# Fitting a helical minibinder to an SMI1/KNR4 family protein

How can a binder cover a patch of nonpolar side chains while accommodating the charges around it? That is the problem posed by this site on an SMI1/KNR4 family protein from Flavobacteriaceae, where a hydrophobic stretch of β-sheet is bordered mostly by glutamates. Every structure and binding outcome described here is computed, not measured.

Target sequence: MEYKFKKYDINSSNISDKNKEFEYSIDYDSLNKNEKPLYHFGSRLWTPQKIQELIDESIALEGTEELEYQVEGGHLGIIVTKTDGVAFFDLTNREKEEEDFIWAFDKFIEFLQDFKKFVQENY

Starting minibinder, 91 residues: QDEFWEMRRFFEEGPDFGGDGFTIEELREEVMELRIEIFEWLRKLFEAEDDDEDGDEEERFEEIRYYEDELEYARAFHKEIKEALEEKEAQ

A model of the two together, with the target as the first chain:
């Protein structure tokens, strides 16, 4: 994997450590130019369980079925298929009617498994 | 708005999207528009369910149900258009 995961301290300017919140995401600088929209993947709501649920739903697809997944409240839309790959949409630009980039299904699953491991280790 | 009511009427009446009335490109455009609409309903549903404010819970419940109904309808219509596109591409 060429990308790197990163845990962000959302309240890093806040003196009180008791109110710290963390976001689990991908290091923006590690993303390829055409994959920069993946920066929107970050969320403070990611848990190992939520990641596994997405993996399980993706694996459960049959034939030409698709899963329409939006990273919770965020600006990244994902269309998961086994037959046509996994398409990523930057939802901040609704004028664009095409996906921003496409991954192979197996690459998407590997990415989620790696991200789950990262979140588990940094939880 | 008039196009929205015409599309809904066509779906409910069971039009033949796989026939000569629609081209592959027209169907591809509809599939993409429906995917974007589904993302919009998913966002609205998430925001309504994640609201921690002490608002009118009955109003929030009705709002969630409305979004759920619209999402279900959009997904059903998307499935019909996608199946028509796949059938036409296989020819």
């Amino acid at each position: 994997m060429e990308y790197k995961f990163k845990k962000y301290d959302i309240n890093s300017s806040n003196i009180s450590d008791k109110n710290k919140e963390f976001e689990y995401s991908i290091d923006y600088d590690s993303l390829n130019k055409n994959e920069k929209p993946l920066y929107h993947f970050g969320s403070r709501l990611w848990t190992p369980q939520k990641i596994q649920e997405l993996i399980d739903e993706s694996i459960a697809l049959e034939g030409t079925e698709e899963l329409e997944y939006q990273v919770e409240g965020g600006h990244l839309g994902i269309i998961v298929t086994k037959t046509d790959g996994v398409a990523f949409f930057d939802l901040t630009n609704r004028e664009k009617e095409e996906e921003d980039f496409i991954w192979a299904f197996d690459k998407f699953i590997e990415f989620l498994q790696d991200f789950k491991k990262f979140v588990q280790e940094n939880y | 708005q008039d196009e929205f009511w015409e599309m809904r009427r066509f779906f409910e009446e069971g039009p033949d999207f796989g026939g000569d009335g629609f081209t592959i490109e027209e169907l591809r455009e509809e599939v993409m528009e429906l995917r974007i609409e589904i993302f919009e309903w998913l966002r609205k549903l998430f925001e309504a369910e994640d609201d921690d404010e002490d608002g009118d819970e009955e109003e929030r419940f009705e709002e969630i149900r409305y979004y759920e109904d619209e999402l279900e309808y959009a997904r059903a219509f998307h499935k019909e258009i996608k199946e028509a596109l796949e059938e036409k591409e296989a020819q």

Helix 2 of the binder lies across the sheet, and helix 3 meets target T64, E66 and E68. Each round mutates the parent, meaning the best design so far. Mutations always refer to the binder.

## Round 1: F39I and E40A

What happens when helix 2 receives F39I and E40A? Computed binding drops sharply, and the starting design remains the parent.

Binder F39 normally rests against target E68, G77, I78, I79, F89 and L91, while binder E40 forms a salt bridge with target R94. Isoleucine probably covers less surface than the ring, and alanine has no charge. The variant cannot be placed reliably, so these explanations are inferences from the parent.

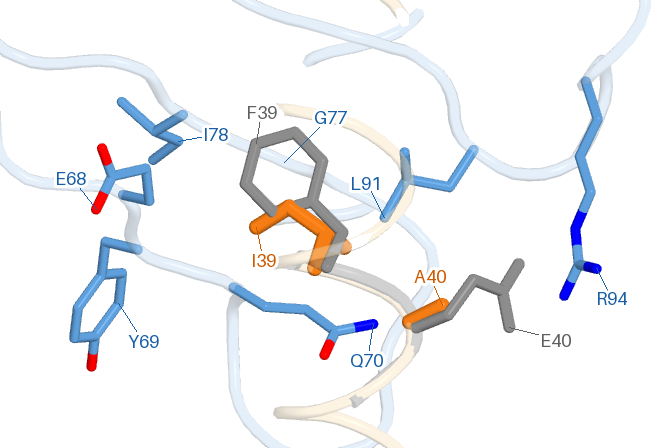
F39I and E40A overlaid on the parent's pose, with old side chains gray, new ones orange, and target E68, Y69, Q70, G77, I78, L91 and R94 blue. Dashes in these pictures mark polar contacts in a single prediction; some don't hold up in repeat predictions, and the text doesn't count them.

## Round 2: M32L and R43T

How do M32L and R43T fare? The pair is disfavored by the calculation and is dropped.

On helix 2, M32 touches target F89 and E97, while R43 makes a backbone hydrogen bond with target Q70 and sits near the positive target R94. Threonine would remove that repulsion, but both replacements have less reach, which may cost more. The new contacts are uncertain.

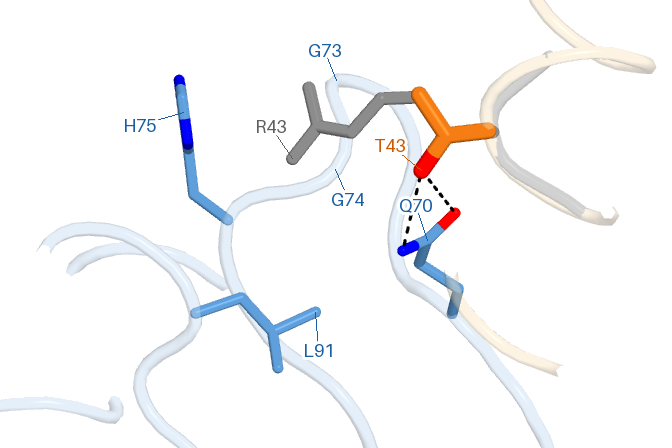
R43T beside target Q70, G73, G74, H75 and L91.

## Round 3: E40D, F46N and K82N

What follows from combining E40D, F46N and K82N? The variant comes out far behind in the prediction, with no dependable placement.

Aspartate shortens the reach toward target R94. Asparagine replaces both the helix 2 ring that meets target L45, E72 and G73 and the helix 3 lysine that pairs with target E66. Any of these changes could be responsible.

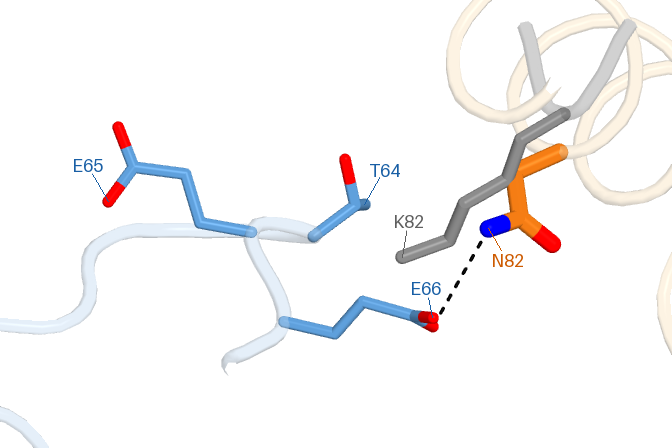
K82N near target T64, E65 and E66.

## Round 4: K82N and E86T

How does helix 3 respond to K82N and E86T? Computed binding goes down steeply.

In the parent, K82 bridges to target E66 and hydrogen-bonds to the backbone of target T64, a residue that binder E86 also hydrogen-bonds to. The replacements are polar but may be too short to span the gap, although no trustworthy complex is available to check this.

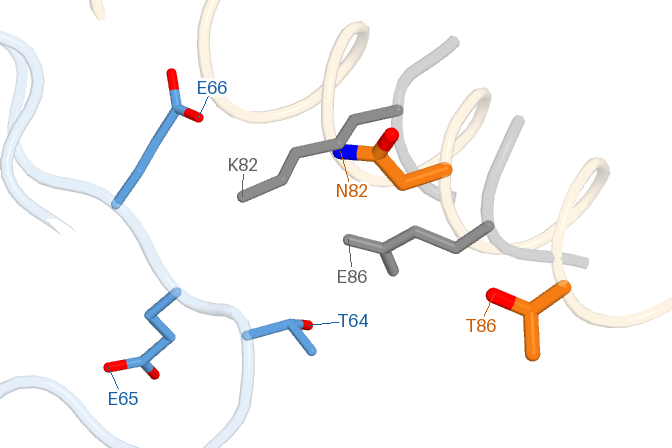
K82N and E86T superimposed on the parent's pose, with target T64, E65 and E66.

## Round 5: F39Y and L42F

What is the effect of enlarging two helix 2 side chains with F39Y and L42F? The calculation strongly disfavors it and leaves the binder's position unresolved.

Tyrosine brings a hydroxyl to the largely nonpolar surroundings of binder F39, where it may lack a partner. Binder L42 only grazes target E68 and Q70, but a rigid ring could be a poor fit for that space.

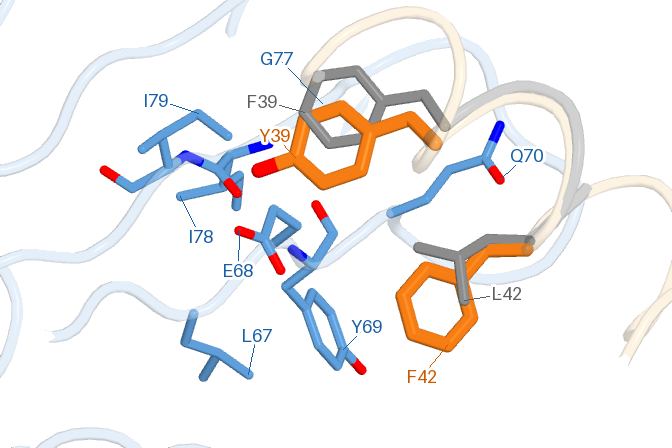
F39Y and L42F laid onto the parent's pose, near target E68, Q70, G77 and I79.

## Round 6: E40Q, F46T and R75N

Where do E40Q, F46T and R75N leave the design? It falls far behind the parent in the prediction.

The mutations neutralize binder E40, which pairs with target R94, and R75 on helix 3, which pairs with target E68. They also remove the ring beside target E72. Lost attraction and lost packing are both plausible causes, though the new geometry is unclear.

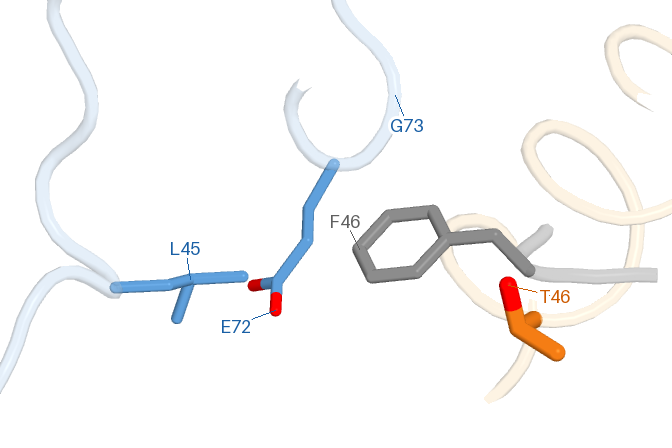
F46T in the parent's pose, beside target L45, E72 and G73.

## Round 7: M32Q and E40H

Which way do M32Q and E40H move computed binding? It goes down by a wide margin, and no convincing arrangement emerges.

Glutamine puts a polar amide where methionine lies against target F89. Histidine cannot supply the negative charge that attracts target R94. Either mismatch might explain the result.

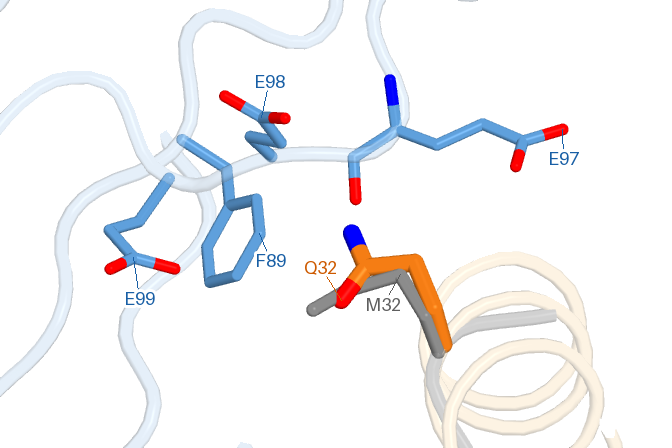
M32Q overlaid on the parent's pose, with target F89, E97, E98 and E99.

## Round 8: F39A, F46W and E68R

What comes of F39A, F46W and E68R together? The set is heavily disfavored by the calculation.

Binder E68, on helix 3 and distinct from target E68, has no consistent partner across the interface. F46W enlarges a ring at the site's edge, whereas F39A deletes the central one. That deletion is the likeliest cause, but it is not isolated and the variant has no reliable pose.

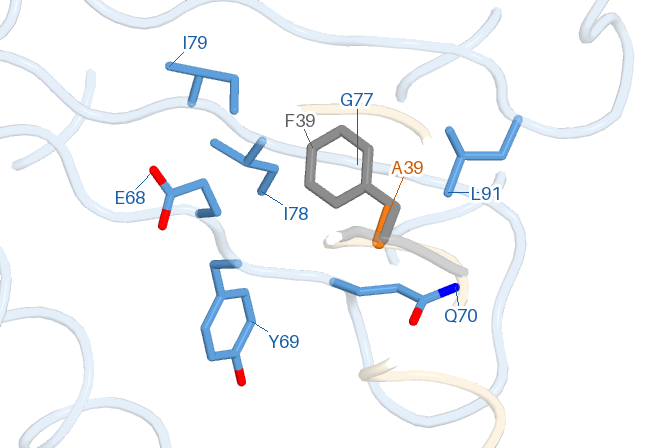
F39A placed in the parent's pose, facing target E68, G77, I78, I79 and L91.

## Round 9: R35H and F39I

How does F39I behave alongside R35H? Computed binding again falls a long way, leaving the contacts undefined.

R35 on helix 2 both pairs with target E66 and leans on target I79. Histidine, shorter and mostly neutral, probably does neither job well. F39I may also contribute, as in round 1.

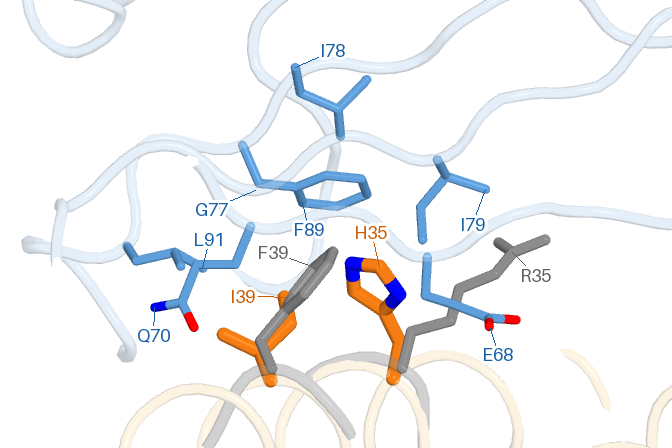
R35H and F39I superimposed on the parent's pose, near target E68, I79, F89 and L91.

## Round 10: R35T, I38A and E40F

What if helix 2 carries R35T, I38A and E40F? This combination comes out far behind in the prediction.

Threonine and phenylalanine cannot keep the parent's salt bridges to target E66 and R94, and alanine trims the side chain that touches target E68. Without a credible complex, the costs cannot be separated.

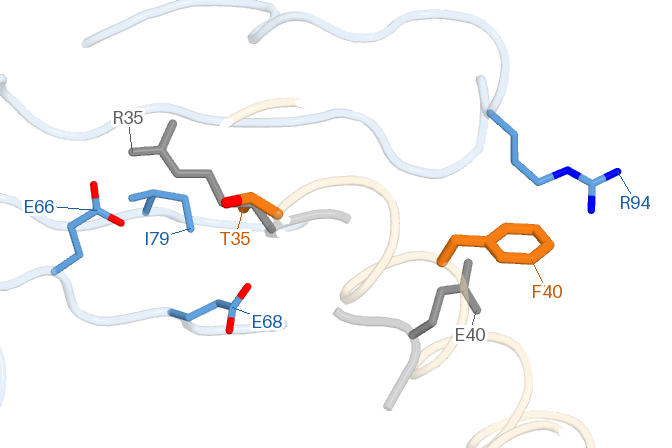
R35T and E40F with target E66, E68, I79 and R94.

## Round 11: F39Y and E40D

What do the conservative mutations F39Y and E40D do? They are strongly disfavored by the calculation, which finds no settled binding mode.

Ring and charge both survive, so finer geometry may matter. The added hydroxyl could crowd the target strand around G77 to I79, or the shorter acid could fall short of target R94.

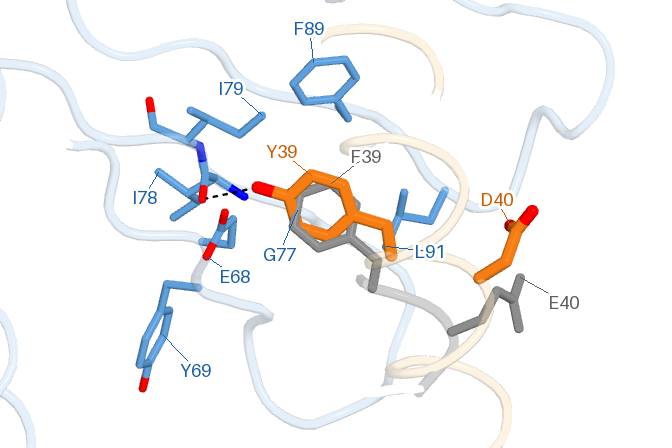
F39Y and E40D near target G77, I78, I79, F89 and L91.

## Round 12: I38Y and E40W

How are the aromatic mutations I38Y and E40W received? Computed binding goes far down.

In the parent, these positions meet target E68 and R94, both charged. Bulky rings may fit poorly there, and tryptophan gives up the salt bridge. The predicted placement is too uncertain to confirm either idea.

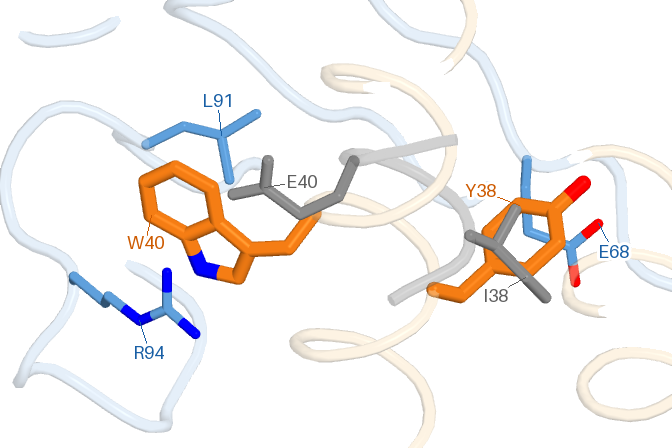
I38Y and E40W beside target E68, L91 and R94.

## Round 13: I36T and F39M

What results from I36T with F39M? The variant trails far behind in the prediction, so the starting design is still the parent.

I36 on helix 2 makes no lasting contact with the target, which directs suspicion toward F39M. Flexible methionine may not reproduce the flat ring's fit against target I79, F89 and L91, although the new contacts are unknown.

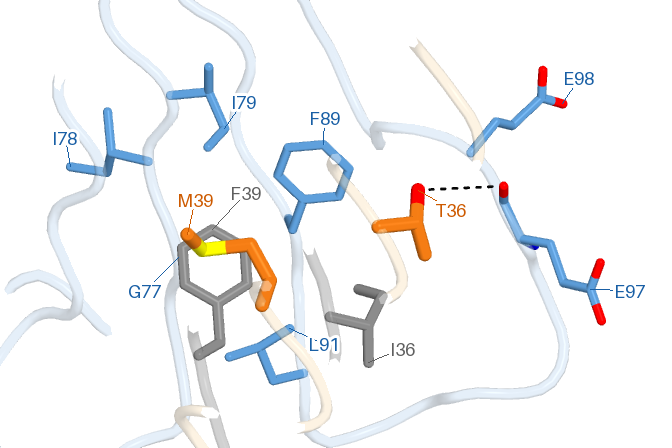
I36T and F39M with target I79, F89, L91 and E97.

## Round 14: I36L and L42M

How do I36L and L42M compare with the parent? Computed binding goes up greatly, and this variant becomes the parent.

Unlike isoleucine, binder L36 settles against target F89 and E97. Binder M42 packs against target Q70, which leucine only brushed. Elsewhere, binder R43 gains contact with target G74, while binder F46 loses target G73.

Moving the branch outward at 36 and using a longer, flexible chain at 42 plausibly fills gaps while keeping both positions nonpolar. Neither mutation is tested alone, so the gain belongs to the pair.

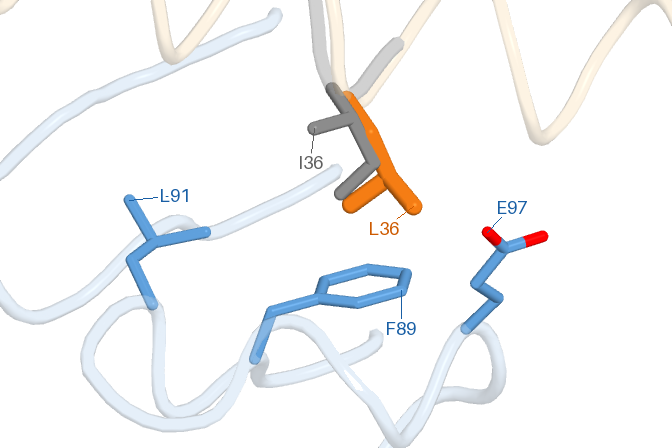
I36L beside target F89, L91 and E97.

## Round 15: E29R, F46W and H78K

What changes when E29R, F46W and H78K are added? The variant comes out ahead in the prediction, and all three are carried forward.

On helix 3, K78 replaces histidine's hydrogen bond to target E66 with salt bridges to target E66 and E68. A long, positive side chain suits this acidic edge and is the most visible explanation, though it is not isolated. On helix 2, W46 touches target E72 as phenylalanine did, and position 29 still has no stable contact.

Binder M42 and R75 also gain packing against target E68 as binder F39 loses it, and binder R43 leaves target G74. The presence of F46W here suggests that it was not the main problem in round 8.

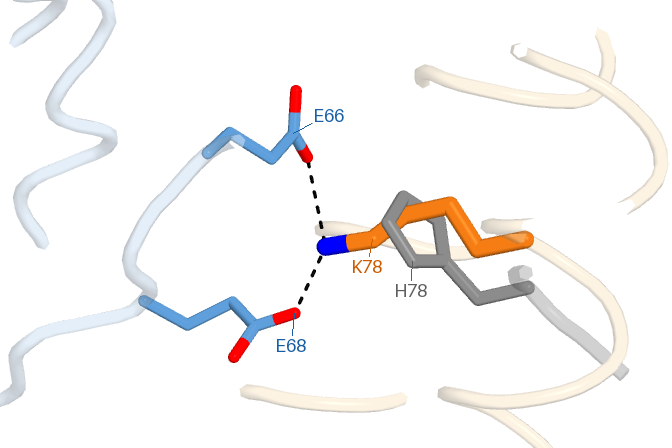
H78K with target E66 and E68.

## Round 16: E25P, E33L and F39L

How does this parent respond to E25P, E33L and F39L in helix 2? Computed binding goes down, and the parent is kept.

Binder L33 trades a like-charge approach to target E97 for packing, and binder R43 moves away from target R94 and regains target G74. Both changes look helpful. Binder L39 keeps the backbone hydrogen bond to target Q70 and most of the ring's neighbors, but loses target I78. P25 has no steady target contact, though proline may disturb the helix. Thinner packing or helix strain could outweigh the gains, but the contacts do not settle it.

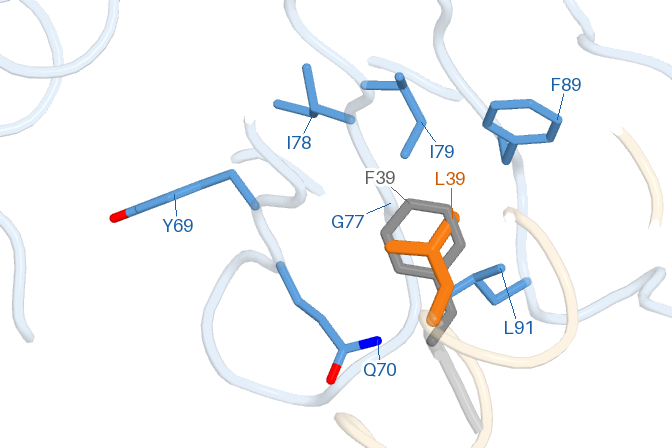
F39L against target Q70, G77, I78, I79, F89 and L91.

## What this target wants from a binder

The best design comes from round 15. It carries E29R, I36L, L42M, F46W and H78K, and is far ahead of the start in the prediction, with a confidently modelled interface.

Final sequence: QDEFWEMRRFFEEGPDFGGDGFTIEELRREVMELRLEIFEWMRKLWEAEDDDEDGDEEERFEEIRYYEDELEYARAFKKEIKEALEEKEAQ

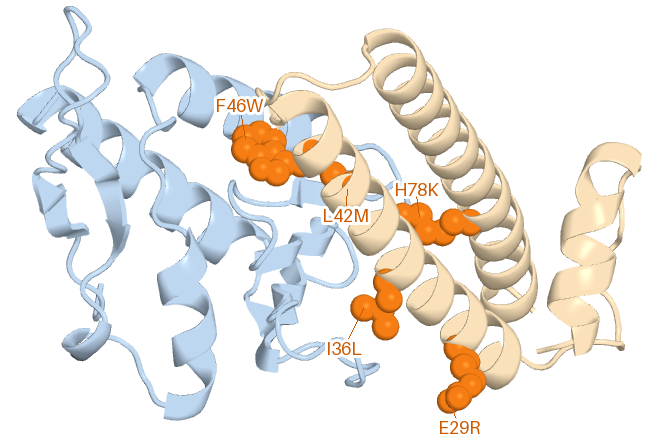
The final complex, with the target pale blue, the binder pale orange and side chains that differ from the start as orange spheres.

The predictions favor a nonpolar face on helix 2, centered on F39 over target G77, I78, I79, F89 and L91. Around it, binder M32 and L36 cover target F89, I38 and M42 meet target E68, and an aromatic residue at 46 rests on target E72. Binder F39 and R43 also make backbone hydrogen bonds with target Q70.

At the acidic edge, they favor long, positive side chains: binder R35, R75, K78 and K82 pair with target E66 or E68, while binder E86 hydrogen-bonds to target T64.

The calculations argue against shortening those charged side chains, putting rings at 38 or 42, or replacing F39. Every variant that changes binder E40 also falls behind, although its salt bridge is not among the final contacts. Because the mutations always come in groups, these preferences for individual positions remain inferences.